Client: My target is the bacterial endoribonuclease YbeY: MLALDLQLAIEADNLPSQADFERWVSTALTALSQPDKAELTIRITSNDEVQQLNRDYRGKDKPTNVLSFPFEPYEALMAYAGDAAELNLLGDIIIAHDVIVSEAQAQNKPVINHYAHMTLHGVLHLLGYDHIEDDEAQAMEALETQMLAGLGIADPYRVV

The starting design is a 72-residue minibinder: MKKKNKIGGVLIEYQIRKFIEKLDDDDDDLDDDEILEKAAEKFLKNKRVKRYIKKRGLSSFLDYLRELIEER

Computed backbone of the complex, before any changes:
Amino acid sequence: MLALDLQLAIEADNLPSQADFERWVSTALTALSQPDKAELTIRITSNDEVQQLNRDYRGKDKPTNVLSFPFEPYEALMAYAGDAAELNLLGDIIIAHDVIVSEAQAQNKPVINHYAHMTLHGVLHLLGYDHIEDDEAQAMEALETQMLAGLGIADPYRVV
Amino acid sequence: MKKKNKIGGVLIEYQIRKFIEKLDDDDDDLDDDEILEKAAEKFLKNKRVKRYIKKRGLSSFLDYLRELIEER
């Protein structure tokens, strides 16, 4: 069972619902054969807050659309096989709402679809996927495209 | 450089730090014990804090808050 803590730090008319985020996250976890018991936080917030987090915790003083912070166990004791098998503490995803809206408008796509893509992107990062190397980026993009197709959403990486 | 995330989550630690910072900005007269009391009252309801307390105890959480207050 997915335990999603949705934090809305801004007010807007076009925010996805709790159910939307749960569906997207569950799609990703199922596609990657992740444990049923999972927990994460998704915070939808301002550009300024995302920039502060990026600066203070990543050393990059610039805005971005999504930040993912994997959960870090605070003692080796949390890594016991029995407890680890029952606890899938993914971490935190922080989304800059205005960046998502701006990117969706620039790309002529529905805001809800861009949120779905960025949420899947964030979940993959929480699970250790990265896109620094070309091979990693291609693998990550392929997974995102597959998951989005299962949600009925067009391939975001198709060049037109 | 050094990860300072004893509670296991970046977001909750950031939120606690911002709350402490706002208390200082809003009321210059608060001492460290008053700040600690207000932060504890605010964050004891938080799910990640409750999980930490269940595992590590209330004393450990209060010590963690004292560290964050001292670091401000």
């Amino acid at each position: 069972m997915l335990a999603l803590d949705l934090q809305l730090a801004i007010e807007a008319d076009n925010l996805p619902s709790q159910a939307d985020f749960e569906r997207w996250v569950s799609t990703a976890l199922t596609a990657l054969s992740q444990p049923d018991k999972a927990e994460l936080t998704i915070r939808i917030t301002s550009n300024d807050e995302v920039q502060q987090l990026n600066r203070d915790y990543r050393g990059k003083d610039k805005p971005t659309n999504v930040l993912s912070f994997p959960f870090e166990p605070y003692e080796a004791l949390m890594a016991y096989a029995g407890d680890a098998a029952e606890l899938n503490l993914l971490g935190d995803i922080i989304i800059a709402h205005d960046v998502i809206v701006s990117e969706a408008q620039a790309q002529n796509k529905p805001v809800i679809n861009h949120y779905a893509h960025m949420t899947l992107h964030g979940v993959l990062h929480l699970l250790g996927y990265d896109h620094i190397e070309d091979d990693e980026a291609q693998a990550m993009e392929a997974l995102e495209t597959q998951m989005l197709a299962g949600l009925g959403i067009a391939d975001p990486y198709r060049v037109v | 450089m050094k990860k300072k995330n004893k509670i296991g989550g970046v977001l909750i630690e950031y939120q606690i730090r911002k709350f402490i910072e706002k208390l200082d900005d809003d009321d210059d007269d608060l001492d460290d014990d008053e700040i600690l009391e207000k932060a504890a009252e605010k964050f004891l309801k938080n799910k990640r804090v409750k999980r930490y307390i269940k595992k590590r105890g209330l004393s450990s959480f209060l010590d963690y808050l004292r560290e964050l207050i001292e670091e401000r």

How does it sit?

Consultant: Every structure and outcome here is computed, with no assay behind it. The binder's first helix lies against a target helix and neighbouring strands. The loop before it meets target Glu72, and the binder's third helix reaches target Glu39 and Tyr74. Each mutant is compared with the working design, the best so far.

Client: What does L11F+R51M+R56W do?

Consultant: Leu11 rests on target Thr41, Arg43 and Asp92, Arg51 pairs with target Glu39, and Arg56 leans on target Tyr74. This mutant is predicted to impair binding severely. No reliable complex emerges, so the blame cannot be divided among the substitutions.

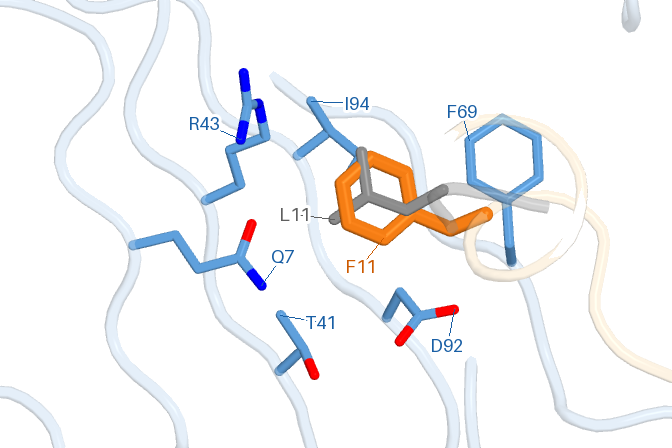
L11F near target Thr41, Arg43 and Asp92, with the old side chain gray, the new one orange and target residues blue. Only one of the repeated predictions is pictured each time, with dashes for its possible hydrogen bonds; a bond that most other predictions lack is treated as absent in the text.

Client: And Y14K+K18H?

Consultant: Tyr14 lies across target Glu49, Gln52, Leu53 and Tyr57, and both it and binder Lys18 hydrogen-bond to that glutamine. The pair scores far below the working design. Its placement is uncertain, perhaps because a broad ring contact is gone.

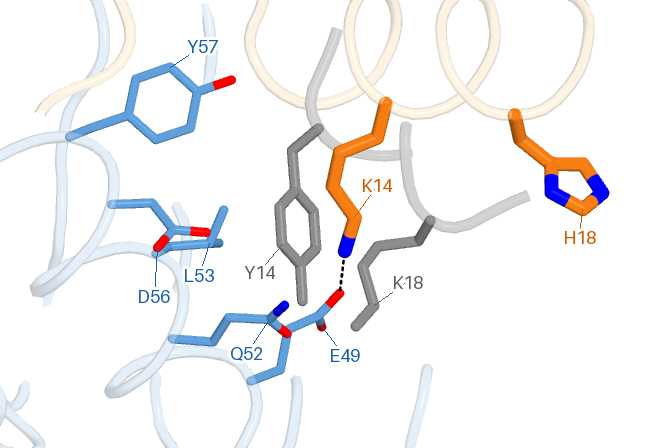
Y14K+K18H beside target Gln52, Leu53 and Tyr57.

Client: What about K47R?

Consultant: Lys47 forms a salt bridge with target Glu39. The substitution is predicted to be neutral and is not kept. Arginine touches the glutamate without the bridge, suggesting that this pairing is dispensable.

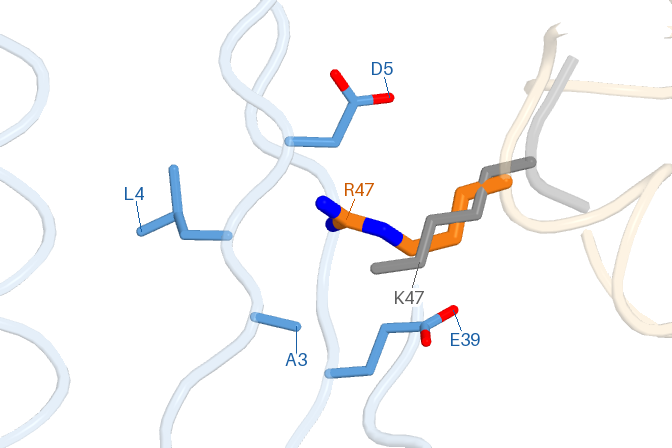
K47R near target Glu39.

Client: How does K3Q+K6R+L11F fare?

Consultant: Lys3 pairs with target Glu72, Lys6 grazes target Tyr74, and Leu11 sits on the target's strands. The mutant underperforms heavily in silico, with no dependable pose. L11F is a recurring suspect, but it has company here.

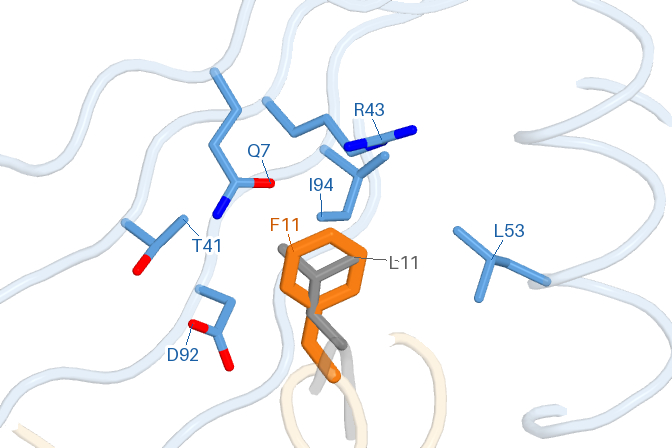
L11F among target Thr41, Arg43, Asp92 and Ile94.

Client: And Y14K by itself?

Consultant: It replaces the ring lying on the target helix, and is predicted to be strongly deleterious. The binder has no convincing placement even with Lys18 intact. A flexible, charged chain probably cannot cover target Leu53 and Tyr57 as a ring does.

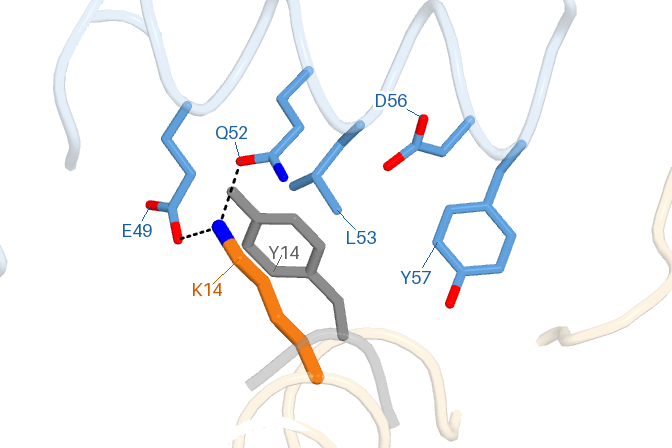
Y14K facing target Glu49, Gln52, Leu53 and Tyr57.

Client: What happens with K6I?

Consultant: Lys6 only brushes target Tyr74. The mutant scores about level with the working design, which stays. Isoleucine finds no lasting contact, while binder Gly8 and Lys47 lose their bonds to target Glu72 and Glu39 at no evident cost.

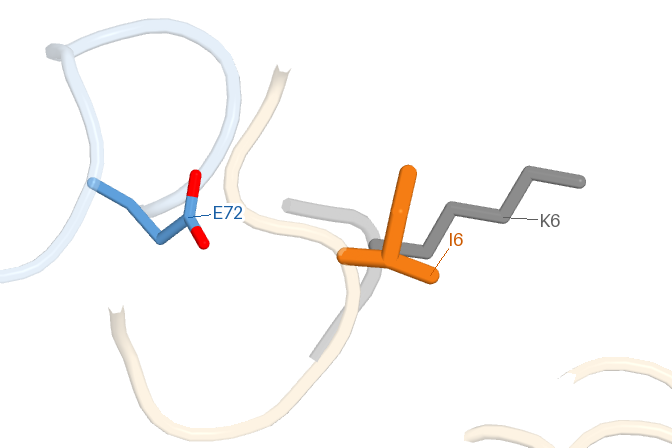
K6I near target Glu72.

Client: How about G8V+V10Y?

Consultant: Gly8 makes a backbone-to-backbone hydrogen bond with target Glu72, and Val10 nestles against target Tyr57 and Phe69. This mutant underperforms in silico. Tyr10 keeps both aromatic partners, but Val8 loses the backbone bond and merely skims target Phe71. Binder Lys18 and Lys47 lose their polar links too. The loop may need glycine's flexibility, though neither substitution is isolated.

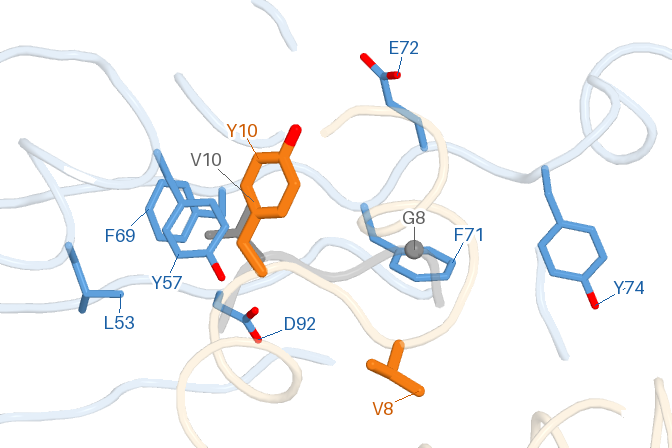
G8V+V10Y with target Tyr57, Phe69, Phe71 and Glu72.

Client: And G8K+L11Q+K18Y?

Consultant: Gly8 bonds to target Glu72, Leu11 covers the target's strands, and Lys18 bonds to target Gln52. The combination is predicted to impair binding greatly. There is no trustworthy pose to explain why, although a polar glutamine might replace leucine's packing poorly.

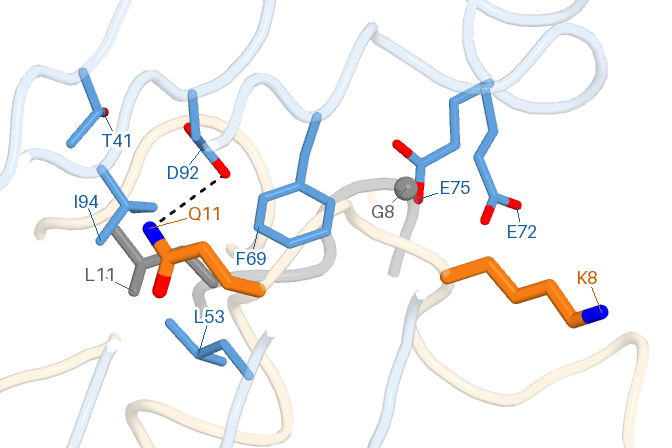
G8K and L11Q with target Thr41, Glu72 and Asp92.

Client: What does K18R do?

Consultant: Lys18 donates a hydrogen bond to target Gln52. The swap is predicted to be neutral, so lysine stays. Arginine makes the same bond, which probably explains the tie.

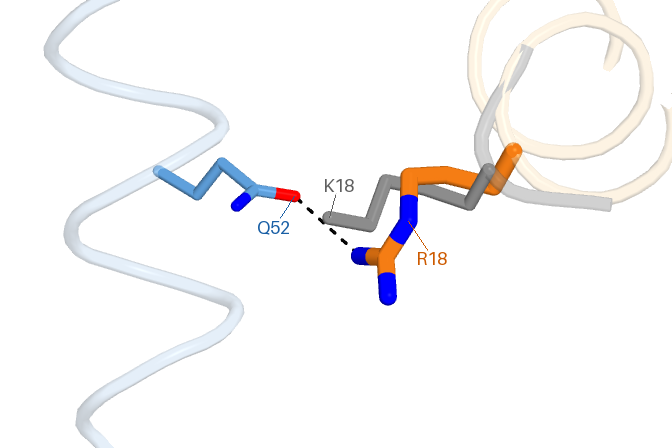
K18R beside target Gln52.

Client: What about R56A?

Consultant: Arg56, in the binder's third helix, lies against target Tyr74. The mutant outperforms the starting design in silico and becomes the working design. Alanine just grazes target Ala76, binder Arg48 gains contact with target Leu89, and the Lys47 salt bridge goes. Removing a long side chain may let this helix settle more comfortably.

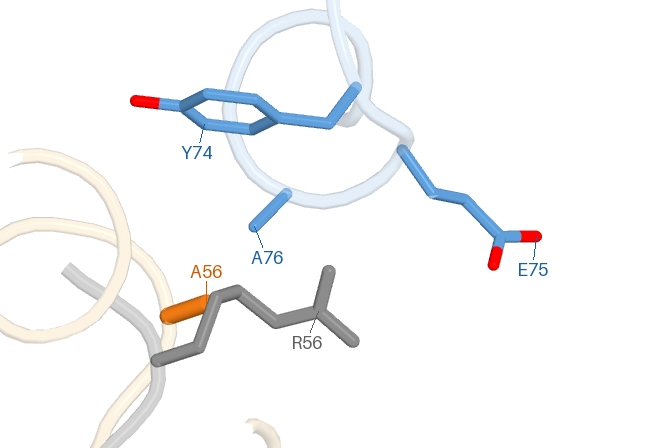
R56A near target Tyr74 and Ala76.

Client: And G9S+R48E?

Consultant: Gly9 scarcely reaches target Asp92. Arg48 is well connected on the target, bridging Glu39 and Asp92, hydrogen-bonding to Thr41 and the Gly91 backbone, and touching Leu89. The pair is predicted to improve binding, and both are carried forward. Ser9 now hydrogen-bonds to target Asp92, while Glu48 brings a like charge close to that aspartate. Binder Lys47 regains its bridge, and Arg51 and Lys55 meet target Leu89 and Ala76. Those gains may outweigh the lost arginine network, but neither substitution can be credited alone.

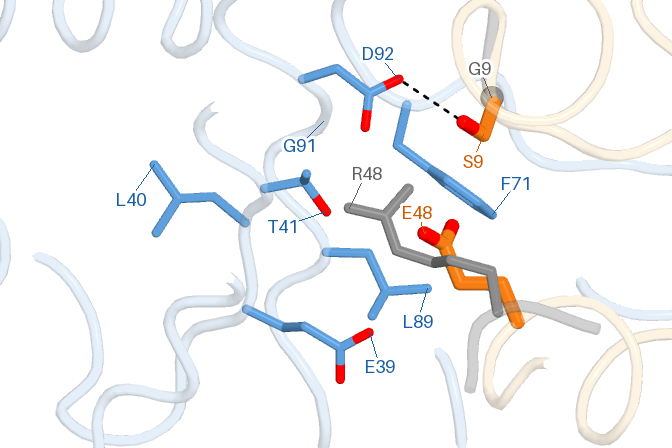
G9S+R48E with target Glu39, Thr41, Leu89 and Asp92.

Client: How does G8I+Y14N fare?

Consultant: Gly8 holds the backbone of target Glu72, and Tyr14 covers the target helix. The mutant scores far below the working design and cannot be placed with confidence. Losing the ring may be enough, as with Y14K, though the glycine could matter too.

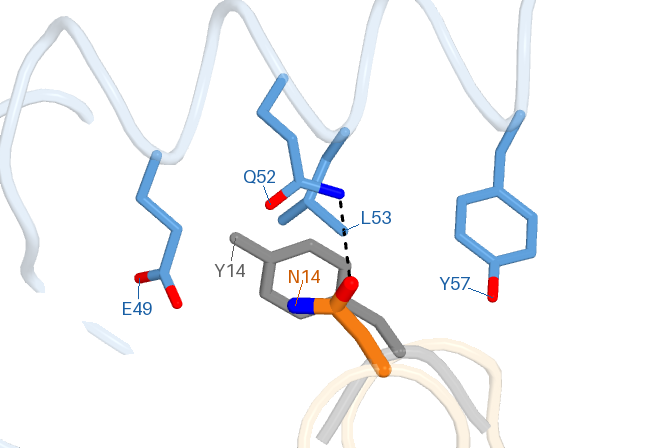
Y14N facing target Glu49, Gln52, Leu53 and Tyr57.

Client: What happens with N5H+R17F?

Consultant: Asn5 and Arg17 lightly touch target Glu72 and Tyr57, respectively. The pair is predicted to be neutral and is left behind. Neither new residue holds a contact. Binder Val10 gains a backbone bond to target Asp92, possibly offsetting hydrogen bonds lost by binder Gly8, Glu13 and Lys18.

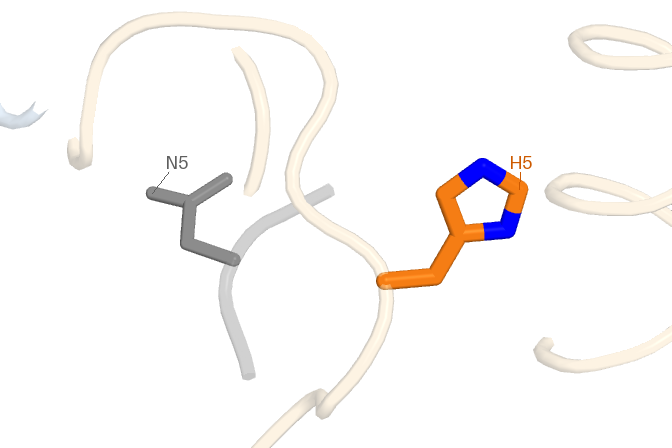
N5H, with the old binder laid onto the new pose and no target residue close enough to draw.

Client: How about N5V+Y14F+L62K?

Consultant: Asn5 brushes target Glu72, Tyr14 packs on the target helix and hydrogen-bonds to its Gln52, and Leu62, in the binder's fourth helix, has no stable target contact. The mutant scores above the working design and replaces it. Val5 rests against target Glu72 and bonds to it through the backbone. Phe14 covers target Glu49, Gln52, Leu53 and Tyr57, suggesting that the ring matters more than the hydroxyl. Lys62 stays out of contact. The firmer loop may help, but the credit cannot be split.

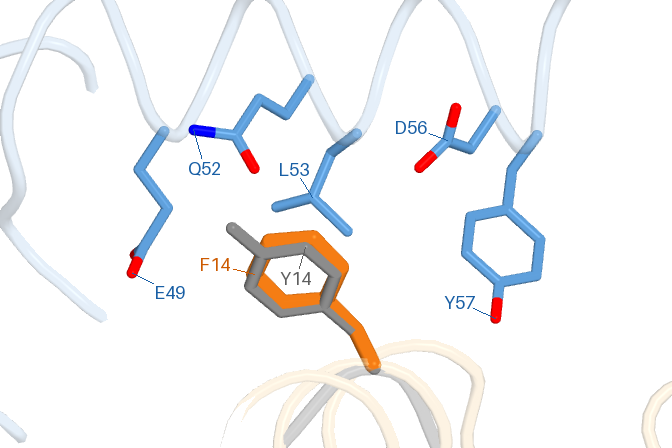
Y14F against target Glu49, Gln52, Leu53 and Tyr57.

Client: And V10M+L11V+K55A?

Consultant: Val10 touches target Tyr57 and Phe69, Leu11 target Arg43 and Asp92, and Lys55 target Ala76, Leu77 and Tyr80. Together the substitutions are predicted to be highly deleterious. Met10 keeps its partners, but Val11 loses target Arg43, Ala55 loses target Leu77, and binder Val5 and Gly8 release target Glu72. Shorter side chains and a loosened loop could both contribute.

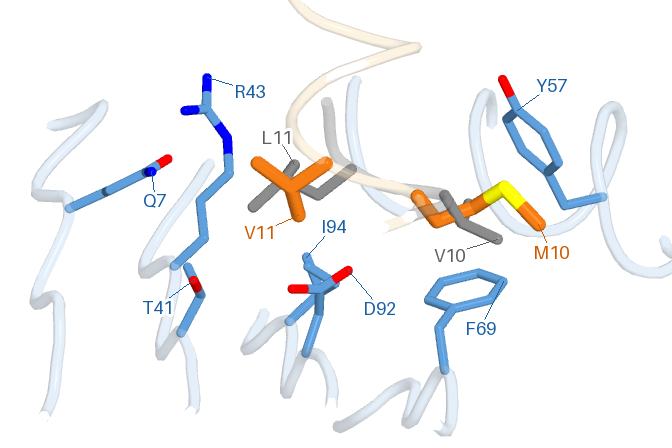
V10M and L11V with target Arg43, Tyr57, Phe69 and Asp92.

Client: What does I7V do?

Consultant: Ile7, in the binder's loop, makes only glancing contact with target Phe71 and Tyr74. The mutant underperforms sharply in silico. Valine has no steady contact, and binder Val5 and Gly8 again let go of target Glu72. Isoleucine may position the loop, though its own faint contacts hardly explain so large an effect.

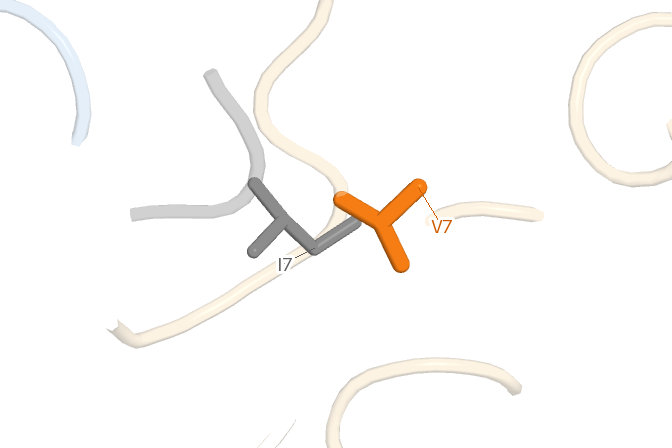
I7V, with no target residue near enough to draw.

Client: And L11F by itself?

Consultant: Leu11 sits against target Arg43 and Asp92, with a backbone hydrogen bond to the latter. The substitution is predicted to impair binding severely. No credible pose remains, as in the earlier mutants containing it. Since mutants with valine or glutamine here also score poorly, the site probably suits leucine's particular size and nonpolar shape.

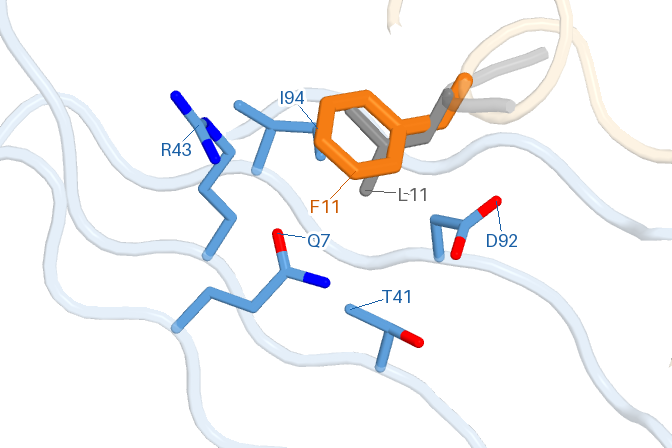
L11F beside target Thr41, Arg43, Asp92 and Ile94.

Client: Which design comes out best overall?

Consultant: The one carrying N5V+G9S+Y14F+R48E+R56A+L62K: MKKKVKIGSVLIEFQIRKFIEKLDDDDDDLDDDEILEKAAEKFLKNKEVKRYIKKAGLSSFKDYLRELIEER

It scores far above the starting design, and its interface is predicted with confidence.

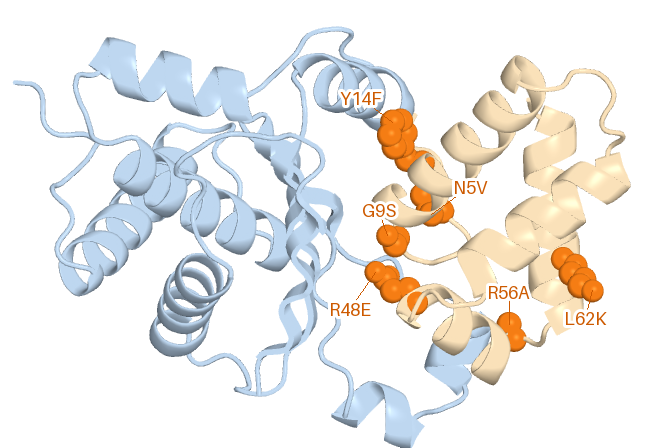
The final complex, with the target pale blue, the binder pale orange and side chains that differ from the start as orange spheres.

Client: So what does this target want from a binder?

Consultant: The predictions favor a first helix with leucine at position 11, against target Arg43 and Asp92, and an aromatic ring at 14, over target Leu53 and Tyr57. Alongside them, Val10 meets target Tyr57 and Phe69, and either lysine or arginine at 18 reaches target Gln52.

In the preceding loop they favor keeping Ile7, with Val5 and Gly8 bonded through their backbones to target Glu72, and a small hydrogen-bond donor, Ser9, at target Asp92. In the third helix they favor alanine over arginine at 56, while the long chains of Arg51 and Lys55 reach target Glu39 and the target helix around Leu77.

They argue against phenylalanine at 11, losing the ring at 14 and shortening Ile7. Larger residues at 8 also look unfavorable, though they appear only in combination with other substitutions. Individual salt bridges at 47 and 48 seem negotiable, so the predictions put the fit of the first helix and its loop ahead of charge pairing.